Minibinder design review for a Mobiluncus mulieris protein

The target is the dinitrogenase iron-molybdenum cofactor biosynthesis domain-containing protein from Mobiluncus mulieris, or possibly one domain of it.

Target sequence: MIIQVFAVPAVASWFDGFMRGWLKSAPHDILTMQTIAVPGSVAVPGVPVLPPRHLKLDSGAEQVVVFTPEITGEPGVGDLTSLVVSKVWRHGIQPVVALAMDTPLSRRQLAESGLSGVYLLAEQPNRSLEDWGKILGQTWHHD

Starting minibinder sequence: SKKRRAVRKFIRALRKALRVARRNGVDPKDIRLLIKVARQILRAIRRLVRRGDSLDDIEQRIRQYLQALKNQLRILYGIDVNLDVNFDD

The two are predicted to dock like this:
């Protein structure tokens, strides 16, 4: 199965732990990531980025995951989640889930995001990025 | 064409990954699974070519898939391999 991850630069570093967990559950899945410099994002040294117009969906992906510290709900502009959902809707229906920090704004957006699921990282989590990758890798593999 | 050359370079990188995995003693069952992964991402790239996607988009997707395969070899088997491809020659 091909999984496409999109991240804002500030949380692009989540990918390594998330991927480790996913591959423990589903060792032959393919995980790729694009880091998108949405408006208001801050450059991170050593993290290559794409402008929002260069975001490219993988039509072979069966799952899309968005990494963002906060889900703002602003359509198609500075909110990577909204941008990804809008592109998925235009090109076909793909499950989109978000991995976000547990903030009041992220919690307020849970029901109205157009997402198939939202998973919240606590500041000192009982669950790590690896644990979330492991859980999601199990969830999307149905026998 | 330039797209066919990019696909040939991708195939060579996929073959290199499998060769390195075999040389590092990866179990034959896991080699068969890595072959399935390689076939899946090669089919995905061939689909982009048939669809008429631009050379730049095809090359970028090849790099993304090779990075993913490099990550799997490192994480699952402790193998570090250079799969970087130069498309300009």
């Amino acid at each position: 199965m091909i999984i496409q991850v999109f991240a804002v630069p500030a949380v692009a570093s989540w990918f390594d732990g998330f991927m480790r967990g996913w591959l423990k559950s589903a060792p032959h899945d393919i995980l790729t990531m694009q880091t998108i410099a949405v408006p208001g994002s801050v450059a991170v040294p050593g993290v290559p980025v794409l402008p929002p117009r260069h975001l490219k969906l993988d039509s072979g992906a069966e799952q899309v995951v968005v990494f963002t510290p906060e889900i703002t709900g602003e359509p198609g502009v500075g909110d990577l989640t909204s941008l990804v959902v809008s592109k998925v809707w235009r090109h076909g229906i793909q499950p989109v889930v978000a991995l976000a920090m547990d903030t009041p704004l992220s919690r307020r957006q849970l029901a109205e995001s157009g997402l198939s699921g939202v998973y919240l990282l606590a500041e000192q989590p009982n669950r790590s990025l690896e644990d979330w990758g492991k859980i999601l890798g199990q969830t999307w593999h149905h026998d | 064409s330039k797209k066919r050359r990019a696909v040939r370079k991708f195939i060579r990188a996929l073959r290199k990954a499998l060769r390195v995995a075999r040389r590092n003693g990866v179990d034959p069952k896991d080699i068969r699974l890595l072959i399935k992964v390689a076939r899946q991402i090669l089919r995905a790239i061939r689909r982009l070519v048939r669809r008429g996607d631009s050379l730049d988009d095809i090359e970028q997707r090849i790099r993304q898939y090779l990075q993913a395969l490099k990550n799997q070899l490192r994480i699952l088997y402790g193998i570090d391999v250079n799969l970087d491809v130069n498309f300009d020659d």

All structures and binding effects described here are computed predictions, and none has been measured.

The first mutant, V37Y+L76M, has much lower predicted binding than the starting design, which remains the incumbent, the best design so far. On binder helix 2, V37 packs against target H28 and I30, whereas tyrosine keeps only I30. On helix 3, methionine retains L76's contact with target L23 and adds R20. Binder Q72 also loses its hydrogen bond to the target P27 backbone. The aromatic ring may be too bulky for the valine's place, but the replacements are not separated.

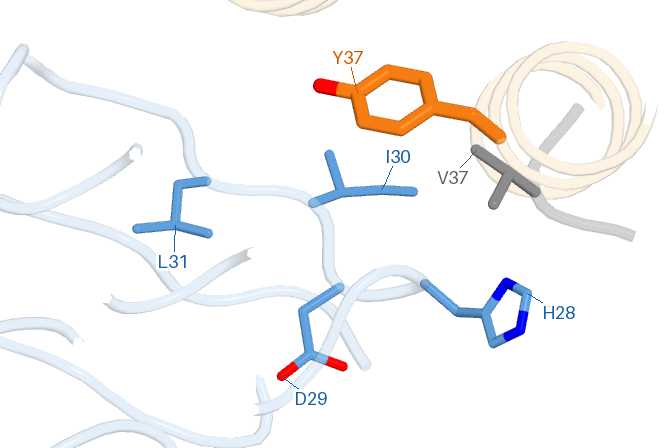
V37Y near target H28 and I30, with the old side chain gray, the new one orange and target residues blue. In every panel, a dashed line is a polar contact in that particular model; only those that persist from model to model count as bonds in the text.

A68D makes the modelled interaction far weaker. The alanine, on binder helix 3, lightly brushes target strand residues I30, L31 and T32, and with aspartate no reliable complex is predicted. A larger, charged side chain would plausibly have trouble fitting so close to this largely nonpolar strand.

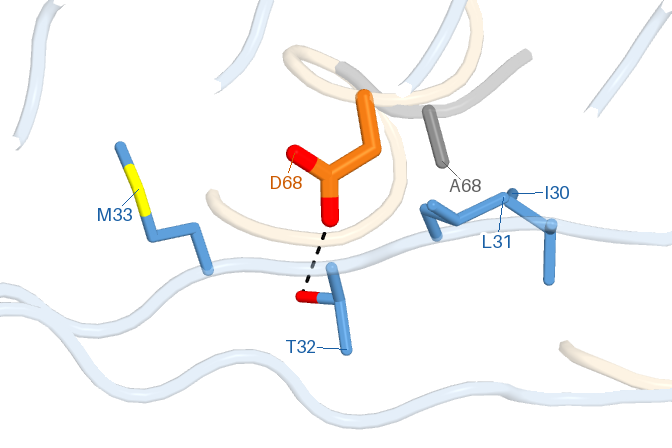
A68D with target I30, L31, T32 and M33.

With I41L+A68R, predicted binding again falls sharply. Binder I41, on helix 2, packs against target I30 in the incumbent, but the mutant has no dependable placement from which to read new contacts. Arginine may crowd the strand opposite binder position 68, although a contribution from the differently branched leucine cannot be excluded.

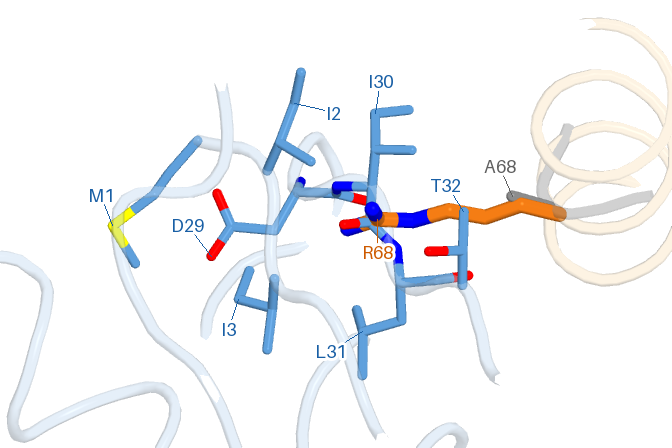
A68R near target I30, L31 and T32, with the mutant laid onto the earlier design's pose.

D30E leaves predicted binding essentially unchanged, and the incumbent stays. Neither acid at this helix 2 position of the binder makes a lasting contact with the target, so lengthening the side chain while keeping its charge has little to alter.

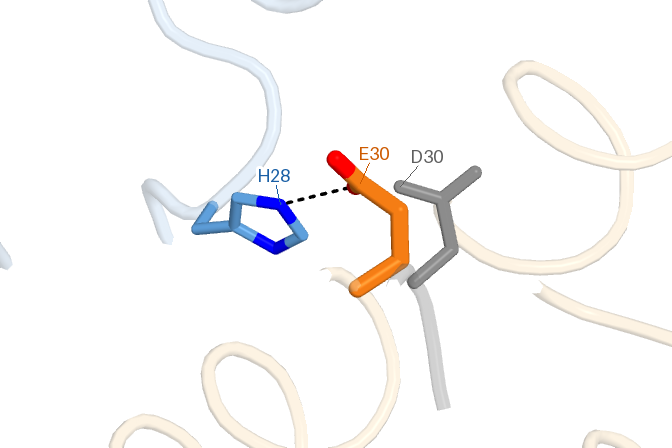
D30E with target H28.

The modelled interaction gets weaker with R61Y. Arginine, on binder helix 3, packs against target loop residue D58 and forms a salt bridge with it. Tyrosine keeps the packing but trades the salt bridge for a hydrogen bond to the target L57 backbone. Losing a polar partner for the D58 carboxylate may be the cost, or the rigid ring may fit poorly.

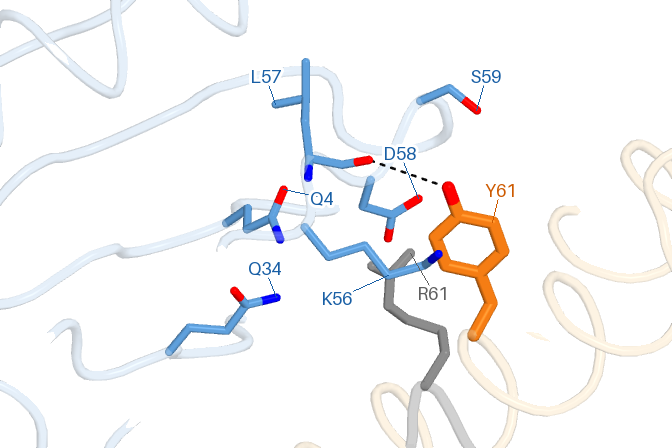
R61Y with target K56, L57, D58 and S59.

R61Q improves predicted binding and becomes the incumbent. Glutamine still packs against target D58 and replaces the salt bridge with a hydrogen bond, so a positive charge appears unnecessary here. Elsewhere, binder A68 settles against target I30 and T32, and binder Q40 gains a hydrogen bond to the target H28 backbone, while binder Q72 loses its bond to target P27. Binder R74 also no longer lies close to the like charge of target R20. A side chain more compact than arginine or tyrosine may let the helix seat better while still satisfying D58.

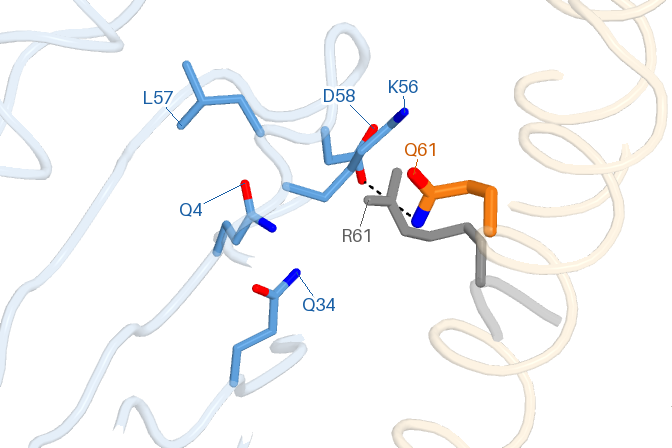
R61Q with target Q34, K56, L57 and D58.

For K36Q+A68Q, predicted binding is greatly reduced. In the incumbent, K36 on binder helix 2 rests against target H28, and A68 against target I30 and T32. The mutant cannot be placed with confidence. Glutamine is neutral, which suggests that size could be the difficulty at binder position 68, though the accompanying K36Q clouds that inference.

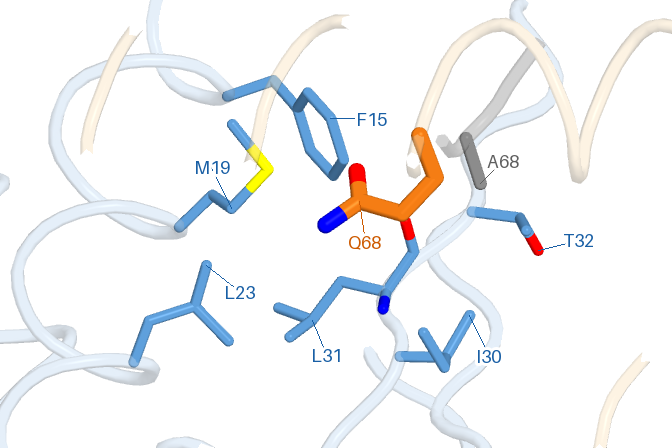
A68Q with target M19, L23, I30, L31 and T32.

A68V also weakens the modelled interaction greatly and yields no trustworthy pose. Valine is nonpolar and only modestly larger than the alanine lying against target I30 and T32, and here it is the sole replacement. The simplest reading of all four substitutions at this binder position is that the helix approaches the strand too closely to admit much more than a methyl group.

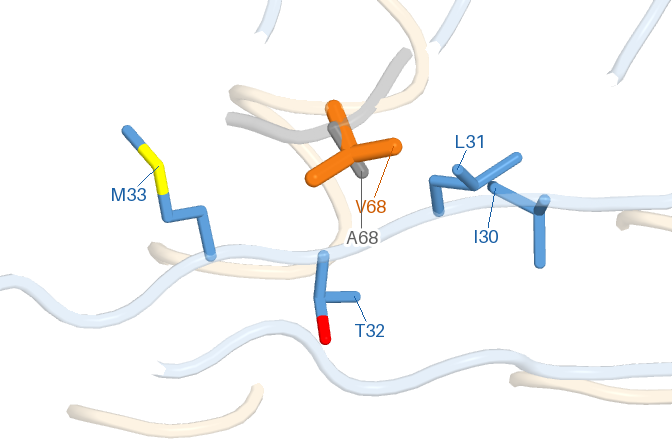
A68V with target I30, L31, T32 and M33.

Predicted binding is reduced by D57Y. The aspartate, on binder helix 3, forms a salt bridge with target K56. Tyrosine instead hydrogen bonds to the backbone of target L57 and S59, and binder Q61 stops packing against target D58. The charge pair seems to be worth more than the backbone bonds that replace it.

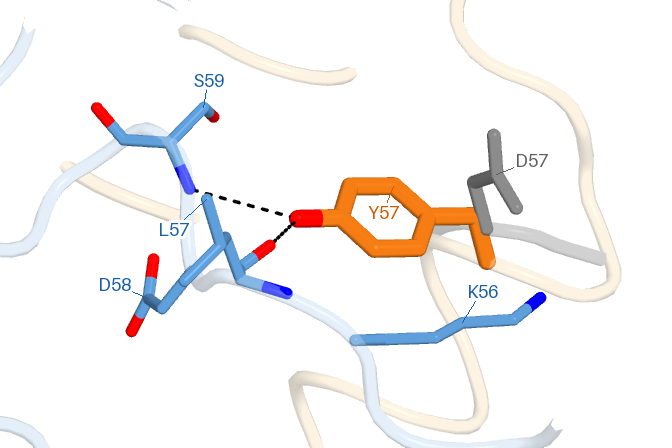
D57Y with target K56, L57, D58 and S59.

R51E+Y65K produces a far weaker modelled interaction. R51, on binder helix 2, hydrogen bonds to target S59, whereas glutamate finds no stable partner. Y65, on helix 3, packs against target I2, T32 and D58 and hydrogen bonds to D58, all of which lysine exchanges for a bond to the target S59 backbone. Binder Q40 loses its bond to target H28 too. Tyrosine's ring and hydroxyl look well suited to a site that is part nonpolar and part acidic, but either replacement could contribute to the loss.

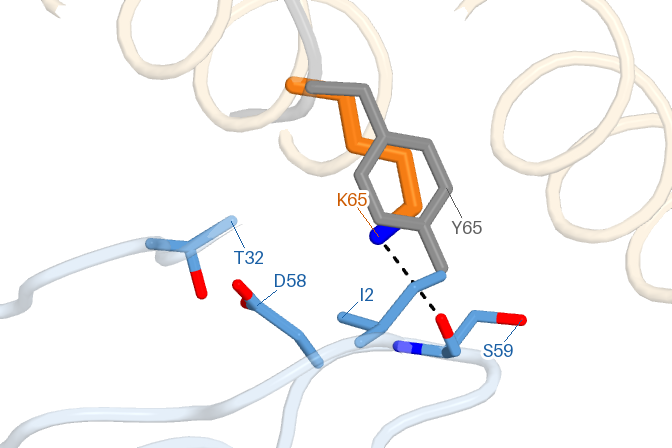
Y65K with target I2, T32, D58 and S59.

With Q72Y+I75Y, both on binder helix 3, predicted binding drops steeply. Q72 lies against target M19 and L23, while its replacement touches L23 and P27 and hydrogen bonds to the P27 backbone. Y75 keeps the isoleucine's packing on target D16, M19 and R20, exchanging a backbone hydrogen bond with R20 for a bond to D16. Farther away, binder Q40 loses its bond to target H28, and binder A68 loses contact with target T32. The added bulk may lever the binder out of its close fit.

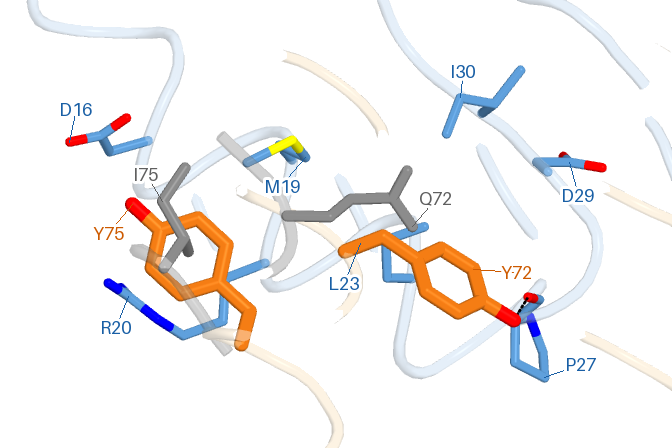
I75Y and Q72Y with target D16, M19, R20, L23 and P27.

The modelled interaction gets stronger with L48I+Q64L, and both replacements are carried into the new incumbent. L48, on binder helix 2, only grazes target S59, and isoleucine makes no persistent contact. On helix 3, leucine keeps Q64's packing against target Q34 but gives up the hydrogen bond. Binder A68 also loses contact with target I30. These contacts do not explain the gain, and neither replacement can be credited alone.

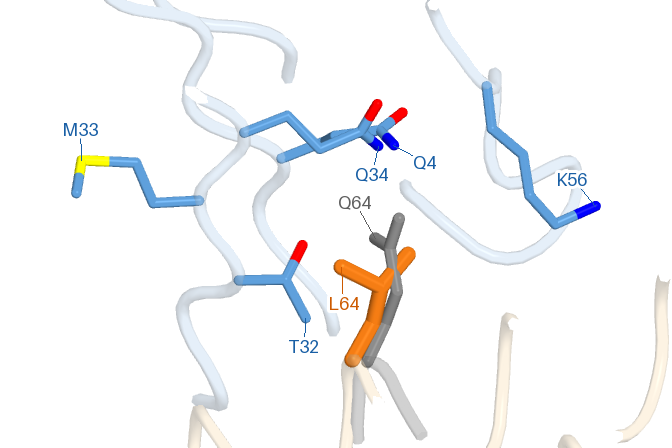
Q64L with target Q4, T32, Q34 and K56.

K36R+I75Y lowers predicted binding. Arginine loses the contact that binder K36 makes with target H28. Tyrosine moves from the isoleucine's site on target D16, M19 and R20 to lie against R20 and L23. Some packing is gained on target I2, I30 and T32, but binder Q40 loses its hydrogen bonds to the target M1 and H28 backbone, and binder L33 leaves target P27. This pattern suggests a shifted binder, which either replacement might cause.

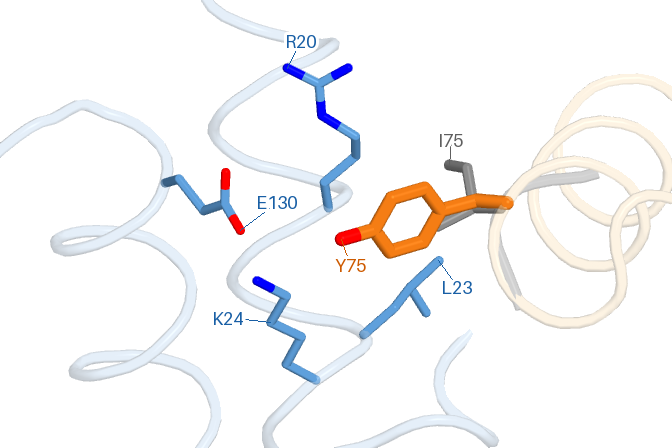
I75Y with target R20, L23 and K24, with the old binder laid onto the new pose.

Predicted binding is improved by L64E+I75V, which takes over as the incumbent. Glutamate restores a hydrogen bond from binder position 64 to target Q34, where leucine only packs. Valine keeps the isoleucine's contacts with target D16, M19 and R20 using a smaller side chain. Binder Y65 and A68 gain packing on target D58 and I30, respectively, while binder N71 and Q72 leave target M19 and binder Q60 leaves target K56. The polar bond and the reduced bulk may each help, but their effects are not isolated.

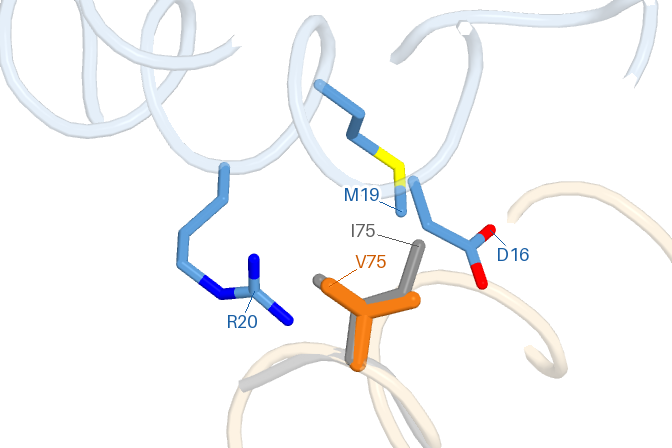
I75V with target D16, M19 and R20.

R51M+E64K weakens the modelled interaction. Methionine cannot reproduce the hydrogen bond from binder R51 to target S59 and has no steady partner. Lysine abandons E64's bond to target Q34 for a salt bridge with target D58, while binder Y65 loses both its packing and its hydrogen bond there. The lysine may be competing with Y65 for D58, although the loss at S59 could matter as well.

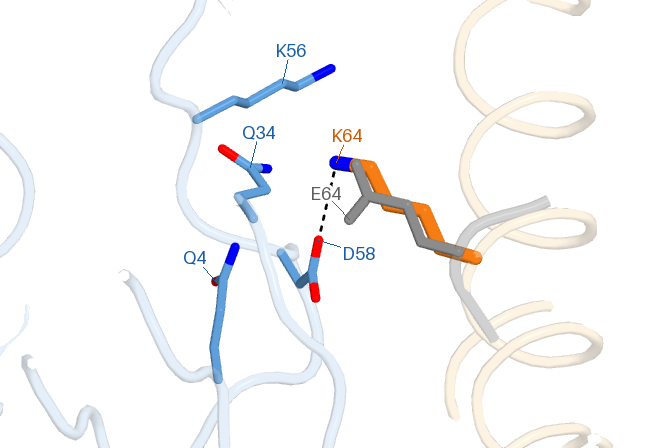
E64K with target Q4, Q34, K56 and D58.

Q72Y on its own reduces predicted binding. Binder Q72 packs against target L23, and tyrosine keeps that contact and adds target M19, so the contacts alone do not account for the decline. Since the earlier mutant containing Q72Y also fares worse, a large ring may simply be awkward beside this target helix.

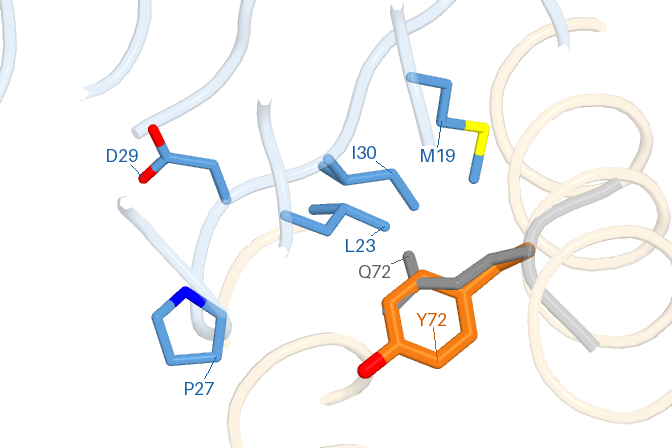
Q72Y with target M19, L23, P27 and I30.

The best design overall is the incumbent from L64E+I75V, which differs from the start by L48I+R61Q+Q64E+I75V. Its predicted binding is far stronger than the starting design's, and its interface is modelled with confidence.

Final minibinder sequence: SKKRRAVRKFIRALRKALRVARRNGVDPKDIRLLIKVARQILRAIRRIVRRGDSLDDIEQQIREYLQALKNQLRVLYGIDVNLDVNFDD

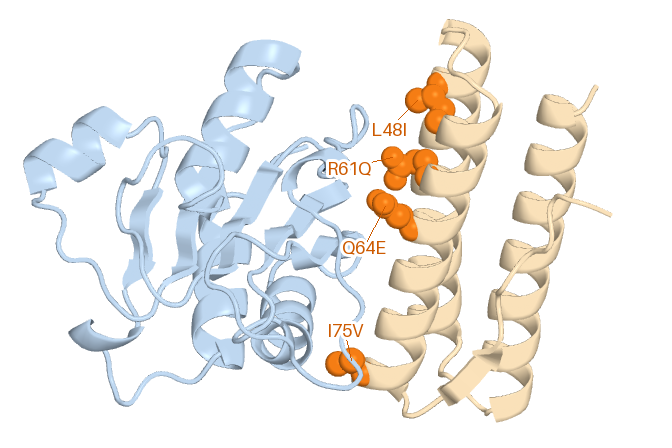
The final complex, with the target pale blue, the binder pale orange and side chains that differ from the start shown as orange spheres.

Against this target, the predictions favor a close fit of binder helix 3 over the strand bearing target I30 and T32. Keep alanine at binder position 68, since every mutant with a larger residue there loses a reliable pose. Binder Y65 spans target I2, T32 and D58 with its ring and hydroxyl. On helix 2, binder L33, K36, V37 and I41 together cover target P27, H28, I30 and I2, while binder Q40 bonds to the target M1 and H28 backbone. These are reasonable to retain, though none is tested alone.

Around the target's K56 to S59 loop, the predictions favor well-matched polar partners: an acid at binder position 57 for target K56, and glutamine over arginine or tyrosine at binder position 61 for target D58. With less direct evidence, they support binder R51 for target S59 and binder E64 for target Q34, although leucine is also tolerated at 64 and lysine appears unfavorable.

Along the target helix bearing D16, M19, R20 and L23, the predictions favor modest side chains, namely binder Q72 and a small aliphatic residue such as valine at 75, with binder R74 pairing with target D16 and binder L76 resting on target R20 and L23. Avoid adding bulk merely to gain contacts: every mutant that introduces a tyrosine, at binder position 37, 57, 61, 72 or 75, has weaker predicted binding than its incumbent.